# Fitting a nanobody to a tryptophan-rich, charged site

This site on a DksA C4-type domain-containing protein poses two chemical problems at once. Its tryptophans and leucines offer nonpolar surface to cover, while nearby carboxylates and arginines are costly to bury without polar partners.

Target: MSEPGILLTARALVLHDLAARGFDDAVTVSALEDAVAERQWWLDQWPDGAEHIAGLVAQDMQDRLTDSGVRWPRCTACDDLNDHELRIEPELGPDPHWVCERAGISVSRLGQLT

Starting nanobody: QVQLVESGGGMVQPGGSLRLSCAASGFTFSNYAMSWVRRAPGKGPEWVSTISSDGSHTSYADSVKGRFTISRDNAKNTLYLQMNSLKPEDTALYYCTASRRFSSELVFPRATYWGQGTQVTVSS

A model of the two together, with the target as the first chain:
Amino acid sequence: MSEPGILLTARALVLHDLAARGFDDAVTVSALEDAVAERQWWLDQWPDGAEHIAGLVAQDMQDRLTDSGVRWPRCTACDDLNDHELRIEPELGPDPHWVCERAGISVSRLGQLT
Amino acid sequence: QVQLVESGGGMVQPGGSLRLSCAASGFTFSNYAMSWVRRAPGKGPEWVSTISSDGSHTSYADSVKGRFTISRDNAKNTLYLQMNSLKPEDTALYYCTASRRFSSELVFPRATYWGQGTQVTVSS
């Protein structure tokens, strides 16, 4: 997949999962565009990092949303009533998944949240 | 829009000193651990130093321990790197980075925000 295709794919996977939790408003989409642009610059500096891009964009969005007081994506996969978010695993590498650490389970691949 | 803007680079003779600054905006600076990462010509990135969000913990690469001091001023949203006893091998483009997680080792892909870098050149 070409460099532009890698970033477009990462954008699509993360946008799907944002929308799955109701975060498809213009402000959020704009933040995603910023995150993608930053990772385009990053990838231009270090092309060997291409396999990390999708997971990194997801984690960048988690950080940006946390700055706004938003916990995303909320876990709906376990019995814990306390609000908590899923995490990306592996943090670096191909085929990132959303994981609930409290229940020790993989919830879905990135881009497949329901 | 998030910005990290490095400054204070330049040319200096071996044994000299420089102080780098990084001005941050567009995010809550006091929630982020900050790092300096450098890239020498023709080489990959090298982690230099990290400081925790409240400034209470610092860590350094072995190659710079005792010569470099990282610090931050959360009231001014500014990160600093005091570089003393500079050597030719310190020549590099120095990047300011921000991460919500403190790390005492290089985690360069995980840093969320990156500056564009300031050049430090040490030559006789």
């Amino acid at each position: 997949m070409s460099e532009p295709g890698i970033l477009l794919t990462a954008r699509a996977l993360v946008l799907h999962d944002l929308a799955a939790r109701g975060f498809d408003d213009a402000v959020t989409v704009s933040a995603l565009e910023d995150a993608v642009a930053e990772r385009q610059w990053w990838l231009d500096q270090w092309p060997d990092g291409a396999e990390h891009i999708a997971g990194l964009v997801a984690q960048d969005m988690q950080d940006r949303l946390t700055d706004s007081g938003v916990r995303w994506p909320r876990c709906t996969a376990c019995d814990d009533l306390n609000d908590h978010e899923l995490r990306i695993e592996p943090e670096l590498g191909p085929d990132p998944h959303w994981v609930c650490e409290r229940a020790g389970i993989s919830v879905s691949r990135l881009g497949q949240l329901t | 829009q998030v910005q990290l803007v490095e400054s204070g680079g330049g040319m200096v003779q071996p044994g000299g000193s420089l102080r780098l600054s990084c001005a941050a905006s567009g995010f809550t600076f006091s929630n982020y651990a900050m790092s300096w990462v450098r890239r020498a010509p023709g080489k990959g990135p090298e982690w230099v130093s990290t400081i925790s969000s409240d400034g209470s913990h610092t860590s350094y690469a072995d190659s710079v321990k005792g010569r470099f001091t990282i610090s931050r001023d959360n009231a001014k949203n500014t990160l600093y790197l005091q570089m003393n006893s500079l050597k030719p091998e310190d020549t590099a483009l120095y990047y300011c980075t921000a991460s919500r997680r403190f790390s005492s080792e290089l985690v360069f892909p995980r840093a969320t925000y990156w500056g564009q870098g300031t050049q430090v050149t040490v030559s006789s």

Numbering is sequential along each chain, not an antibody scheme. Initially, the binder's framework and CDR3 loop cover target Trp41, Trp42 and Trp46, and CDR3 also meets target Asp60, Asp63, Asp67 and Glu91.

Every binding verdict here is computed from predicted structures, and nothing is measured. Each variant adds one mutation to the parent, the best design so far.

## Val107 to Leu

Binder Val107, in CDR3, has no consistent target contact. Leucine presumably makes the binder far superior to the parent in predicted binding. It rests against target Leu92, suggesting that its extra carbon bridges a nonpolar gap. This variant becomes the parent.

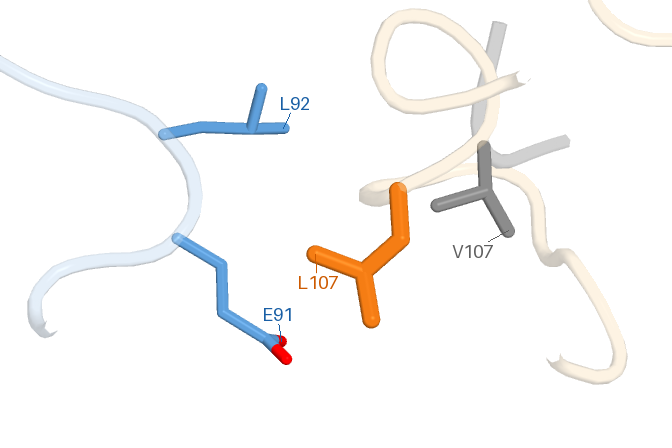
Val107 (gray) to Leu (orange), with target Glu91 and Leu92 in blue. Here and below, any dashes link polar atoms that lie close in one sampled model; the text counts only contacts that most of the models share.

## Thr112 to Tyr

In CDR3, Thr112 lies against target Asp60 and Asp63 and hydrogen-bonds to the latter. Tyrosine is predicted to be a strongly affinity-reducing change. No reliable pose emerges, perhaps because the ring fits poorly beside the aspartates. Threonine stays.

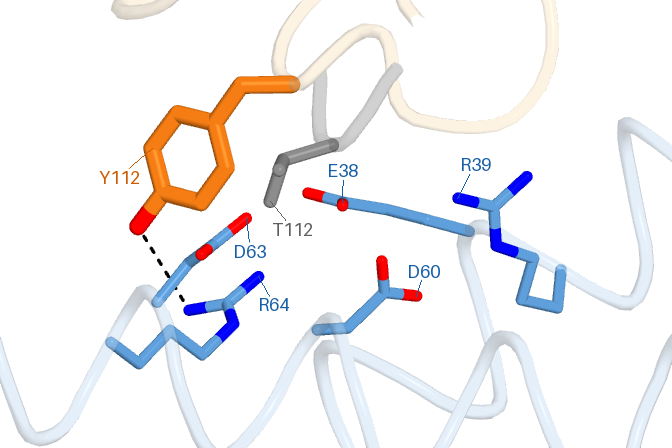
Thr112 to Tyr, with target Glu38, Arg39, Asp60, Asp63 and Arg64.

## Tyr113 to Gln

The neighboring binder residue, Tyr113, hydrogen-bonds to target Asp67. The glutamine mutant is expected to bind much less avidly than the parent and is dropped. Its placement is uncertain, but a flexible amide may be a poor substitute for a rigid phenol.

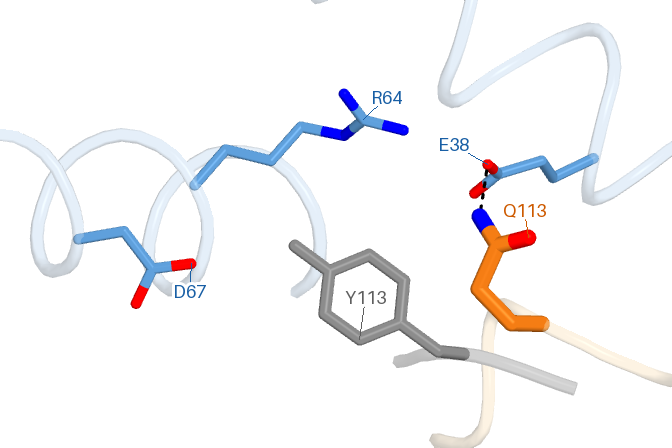
Tyr113 to Gln, with target Glu38, Arg64 and Asp67.

## Leu107 to Ile

Binder Leu107, which contacts target Leu92, becomes its isomer. Against the parent, predicted binding is judged far worse. Isoleucine only grazes Leu92, while binder Arg39 and Tyr95 lose contact with target Trp46. Branching near the backbone, as in valine, probably limits its reach. Leucine stays.

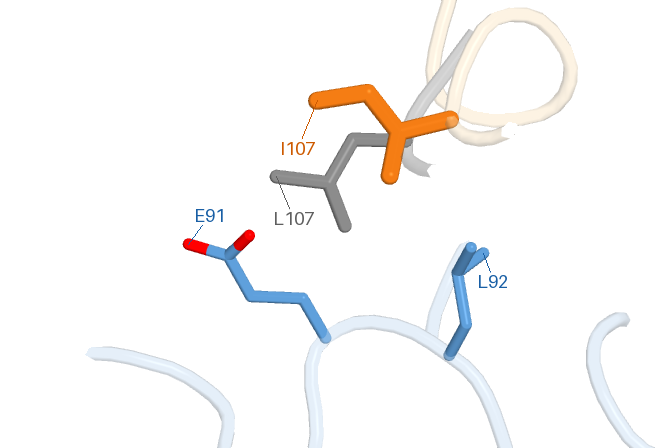
Leu107 to Ile, with target Glu91 and Leu92.

## Thr112 to Val

Valine swaps a methyl for the hydroxyl of binder Thr112, a hydrogen-bond partner of target Asp63. This greatly weakens computed binding, and the parent stands. The bound arrangement is uncertain, though leaving a carboxylate against a nonpolar group is plausibly costly.

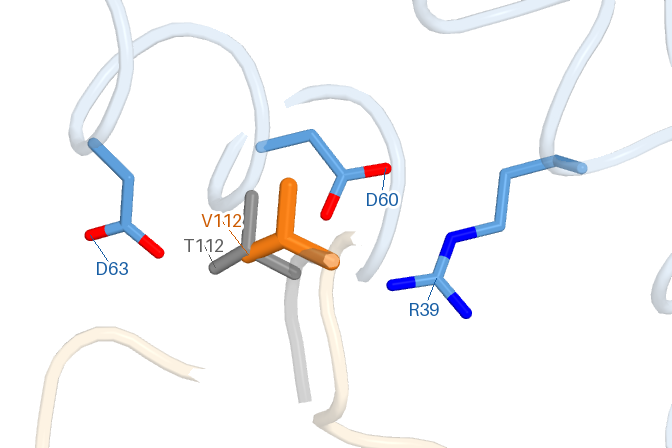
Thr112 to Val, with target Arg39, Asp60 and Asp63.

## Pro109 to Val

CDR3's Pro109 touches target Trp42 and Leu92, and its backbone hydrogen-bonds to target Arg39. As modelled, valine probably impairs recognition severely. Those contacts all survive, although binder Tyr113 loses its bond to target Asp67. The contacts do not readily explain so large a drop. The parent is unchanged.

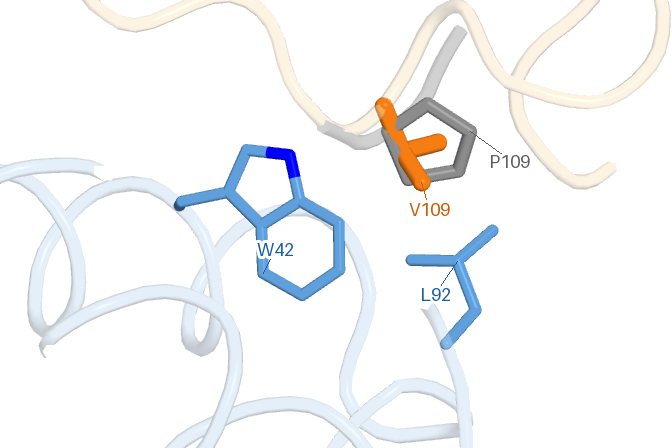
Pro109 to Val, with target Trp42 and Leu92.

## Leu107 to Lys

Lysine puts a charge where binder Leu107 meets target Leu92. In predicted binding, this leaves the variant far inferior to the parent, which is retained. Lysine finds no stable partner, binder Phe108 gains contacts, and binder Pro109 loses target Arg39 and Trp42. Removing a nonpolar contact apparently rearranges the loop.

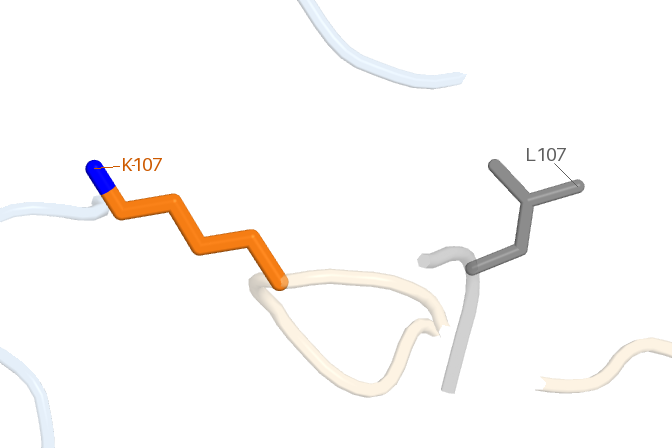
Leu107 to Lys, with the parent binder laid onto the variant's pose.

## Phe108 to Asn

CDR3's Phe108 touches target Trp42 and Trp46 in the starting design but has no persistent contact in the parent. Asparagine is computed to reduce affinity sharply and is not kept. With no dependable pose, contacts cannot explain this, although the ring may support the loop's shape.

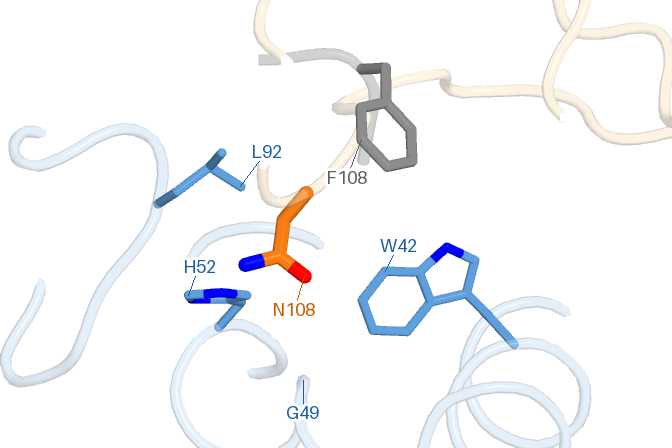
Phe108 to Asn, laid onto the parent's pose, with target Trp42, Gly49, His52 and Leu92.

## Tyr113 to Arg

Arginine replaces binder Tyr113, which hydrogen-bonds to target Asp67. By prediction, this mutant should bind far less avidly than the parent. It cannot be placed confidently, suggesting that a complementary charge alone does not replace tyrosine's geometry. Tyrosine stays.

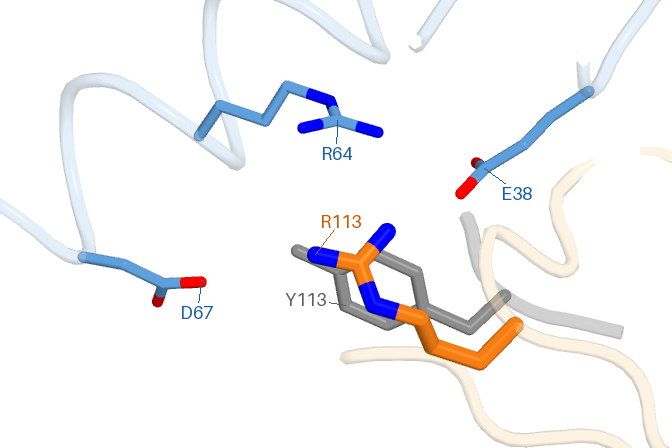
Tyr113 to Arg, with target Glu38, Arg64 and Asp67.

## Ala111 to Arg

Ala111, in CDR3, hydrogen-bonds through its backbone to target Arg39. The arginine variant's computed binding is judged much worse than the parent's. No trustworthy pose results, possibly because a long, charged side chain disturbs this close backbone approach. Alanine stays.

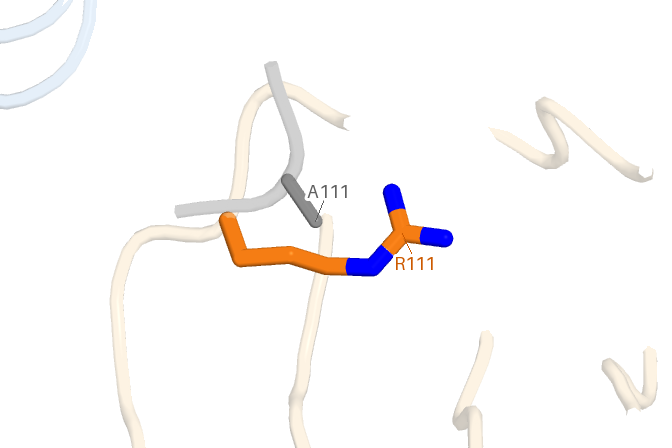
Ala111 to Arg, with no target residue near enough to draw.

## Thr112 to Arg

Arginine replaces binder Thr112 beside target Asp60 and Asp63. The mutation markedly weakens predicted binding and is dropped. Arg112 forms salt bridges with target Glu38 and Asp60 but approaches positively charged target Arg64, while binder Arg110 trades its bridge to target Glu91 for one to Asp63. Repulsion and rearrangement may outweigh the new pairings.

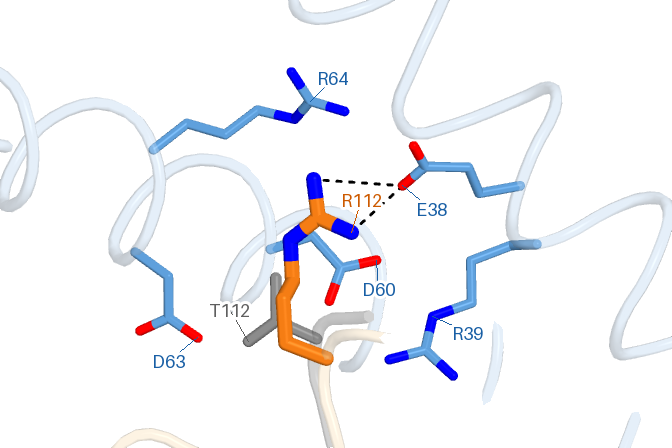
Thr112 to Arg, with target Glu38, Arg39, Asp60, Asp63 and Arg64.

## Arg110 to Asn

CDR3's Arg110 lies along target Leu56 and Gln59 and forms a salt bridge with Glu91, near target Arg87. According to the prediction, asparagine probably impairs recognition greatly. It makes only a hydrogen bond to Glu91, so lost reach and charge are likely causes. Arginine stays.

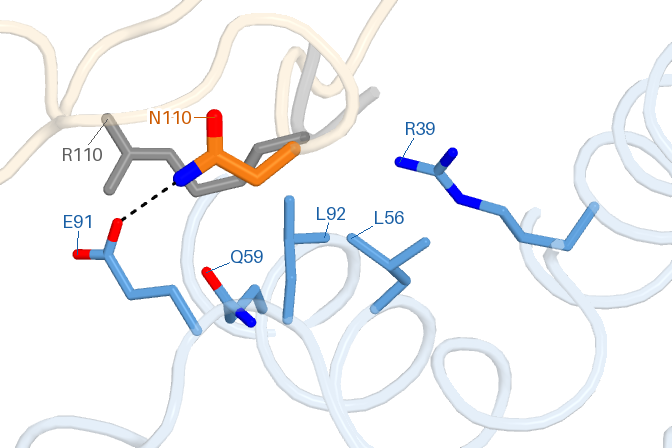
Arg110 to Asn, with target Arg39, Leu56, Gln59, Glu91 and Leu92.

## Arg110 to Tyr

Tyrosine replaces the same binder arginine, the ionic partner of target Glu91. Modelled binding is far inferior to the parent's. The ring contacts target Leu56, Glu91 and Leu92, but its neutral hydrogen bond to Glu91 seemingly cannot replace the salt bridge. The parent stands.

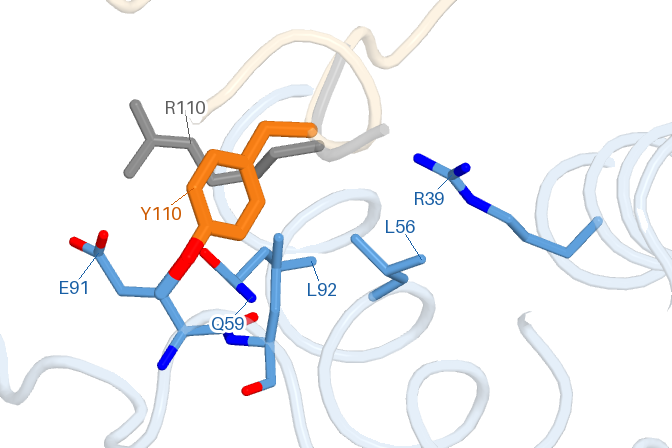
Arg110 to Tyr, with target Arg39, Leu56, Gln59, Glu91 and Leu92.

## Tyr113 to Phe

Phenylalanine removes the hydroxyl from binder Tyr113, which bonds to target Asp67. This is a strongly affinity-reducing change in the prediction. The ring merely brushes target Glu38 and Arg64, and binder Thr112 loses its packing against target Asp60. The hydroxyl may help seat this stretch of loop, and tyrosine stays.

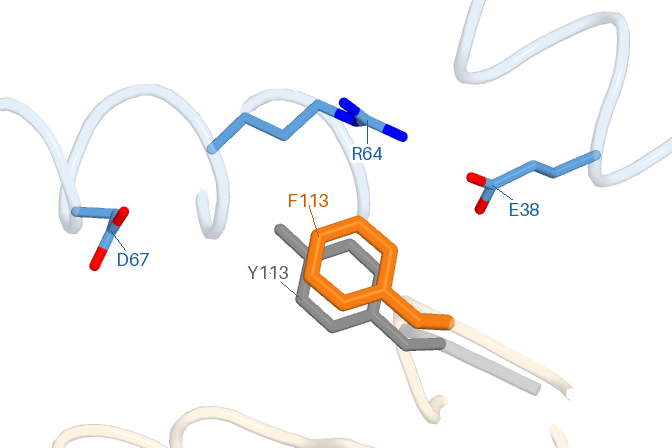
Tyr113 to Phe, with target Glu38, Arg64 and Asp67.

## Tyr32 to Asn

In CDR1, Tyr32 both leans on and hydrogen-bonds to target Asp67. The asparagine mutant is expected to bind much less avidly than the parent and is set aside. Its pose is unresolved, but asparagine may be too short to reach the carboxylate.

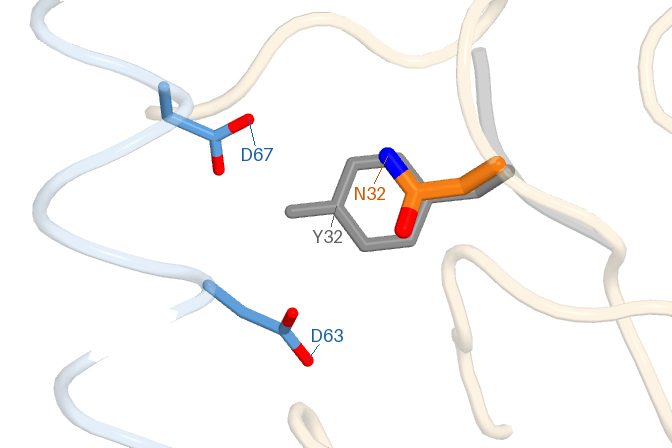
Tyr32 to Asn, with target Asp63 and Asp67.

## Pro109 to Leu

Leucine replaces binder Pro109, which contacts target Arg39, Trp42 and Leu92. Its predicted binding is judged better, making it the new parent. It still touches Trp42 and Leu92, but the backbone bond to target Arg39 disappears, as does binder Tyr113's bond to target Asp67. Binder Arg101 also no longer sits near the like charge of target Arg87. Since the valine variant loses the Tyr113 bond too, leucine's advantage may lie in filling the nonpolar patch better.

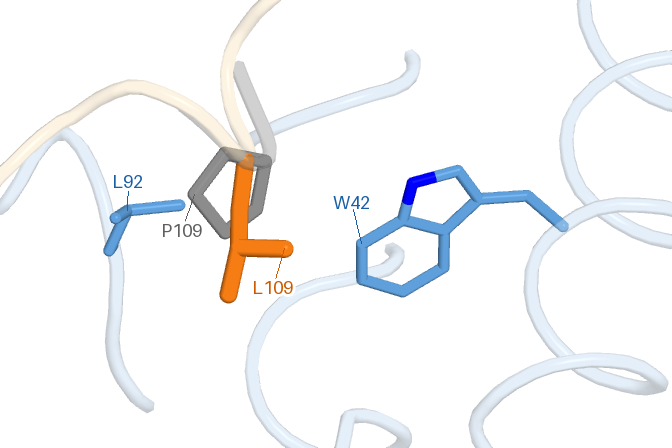
Pro109 to Leu, with target Trp42 and Leu92.

## Tyr113 to Ile

In this parent, binder Tyr113 only skims target Arg64 and Asp67. Isoleucine greatly weakens computed binding and yields no reliable pose. Such light contacts hardly explain the loss, so tyrosine, which stays, may also shape the loop.

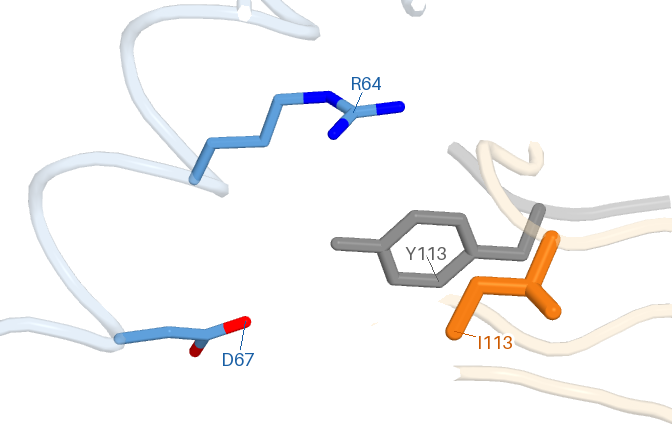
Tyr113 to Ile, with target Arg64 and Asp67.

## Thr112 to Asn

Binder Thr112 touches target Asp60 and hydrogen-bonds to Asp63. As modelled, asparagine probably enhances recognition, and it is carried forward. It hydrogen-bonds to both aspartates, while binder Arg101 gains contacts with target Gln59, Gln62 and Asp63, and binder Arg100 leaves target Thr66. A compact amide seems to satisfy both carboxylates without the bulk of tyrosine or arginine.

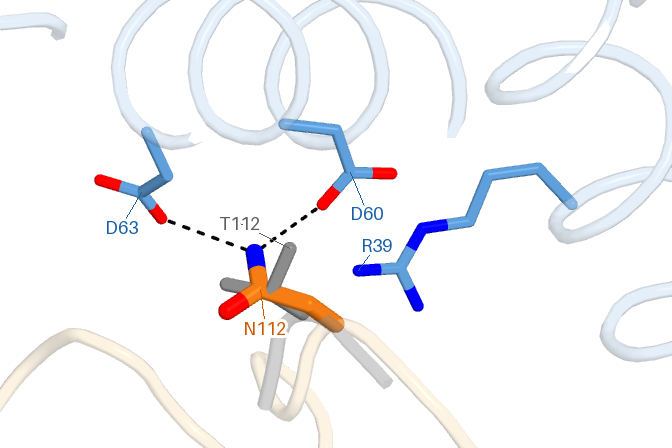
Thr112 to Asn, with target Arg39, Asp60 and Asp63.

## What this target wants from a binder

The best design combines Val107 to Leu, Pro109 to Leu and Thr112 to Asn. Its interface is confidently modelled, and its predicted binding is far better than the starting design's.

Final nanobody: QVQLVESGGGMVQPGGSLRLSCAASGFTFSNYAMSWVRRAPGKGPEWVSTISSDGSHTSYADSVKGRFTISRDNAKNTLYLQMNSLKPEDTALYYCTASRRFSSELLFLRANYWGQGTQVTVSS

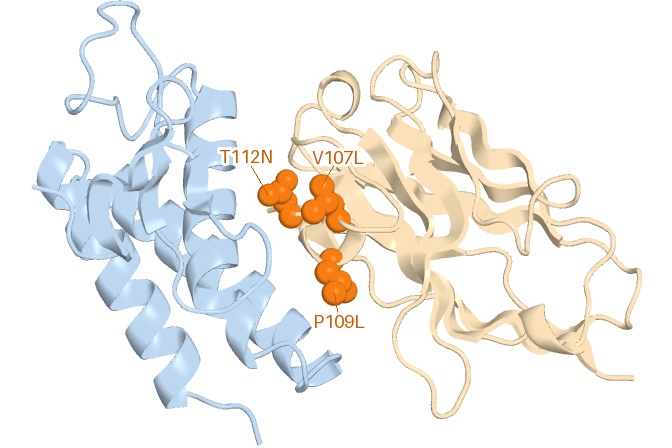
The final complex, with the target pale blue, the binder pale orange and the mutated side chains as orange spheres.

For the nonpolar surface, the predictions favor leucine at binder position 109, against target Trp42 and Leu92. They also favor leucine at 107, although its Leu92 contact is not evident in the final complex. Framework Pro45, Tyr95 and Trp114 cover the target's tryptophans, but no variant tests them.

For the acidic surface, they favor a compact hydrogen-bond donor at binder position 112, preferably asparagine, with Arg110 facing target Glu91 and Tyr32 facing target Asp67. Binder Arg100 and Arg101, also untested, add salt bridges to target Asp67 and Asp63, respectively.

The predictions also favor keeping binder Phe108, Ala111 and Tyr113, however modest their contacts look. They disfavor β-branched residues at 107 and 109, lysine at 107, neutral replacements at 110, bulky or purely nonpolar side chains at 112, and arginine at 111 through 113, despite the target's many carboxylates.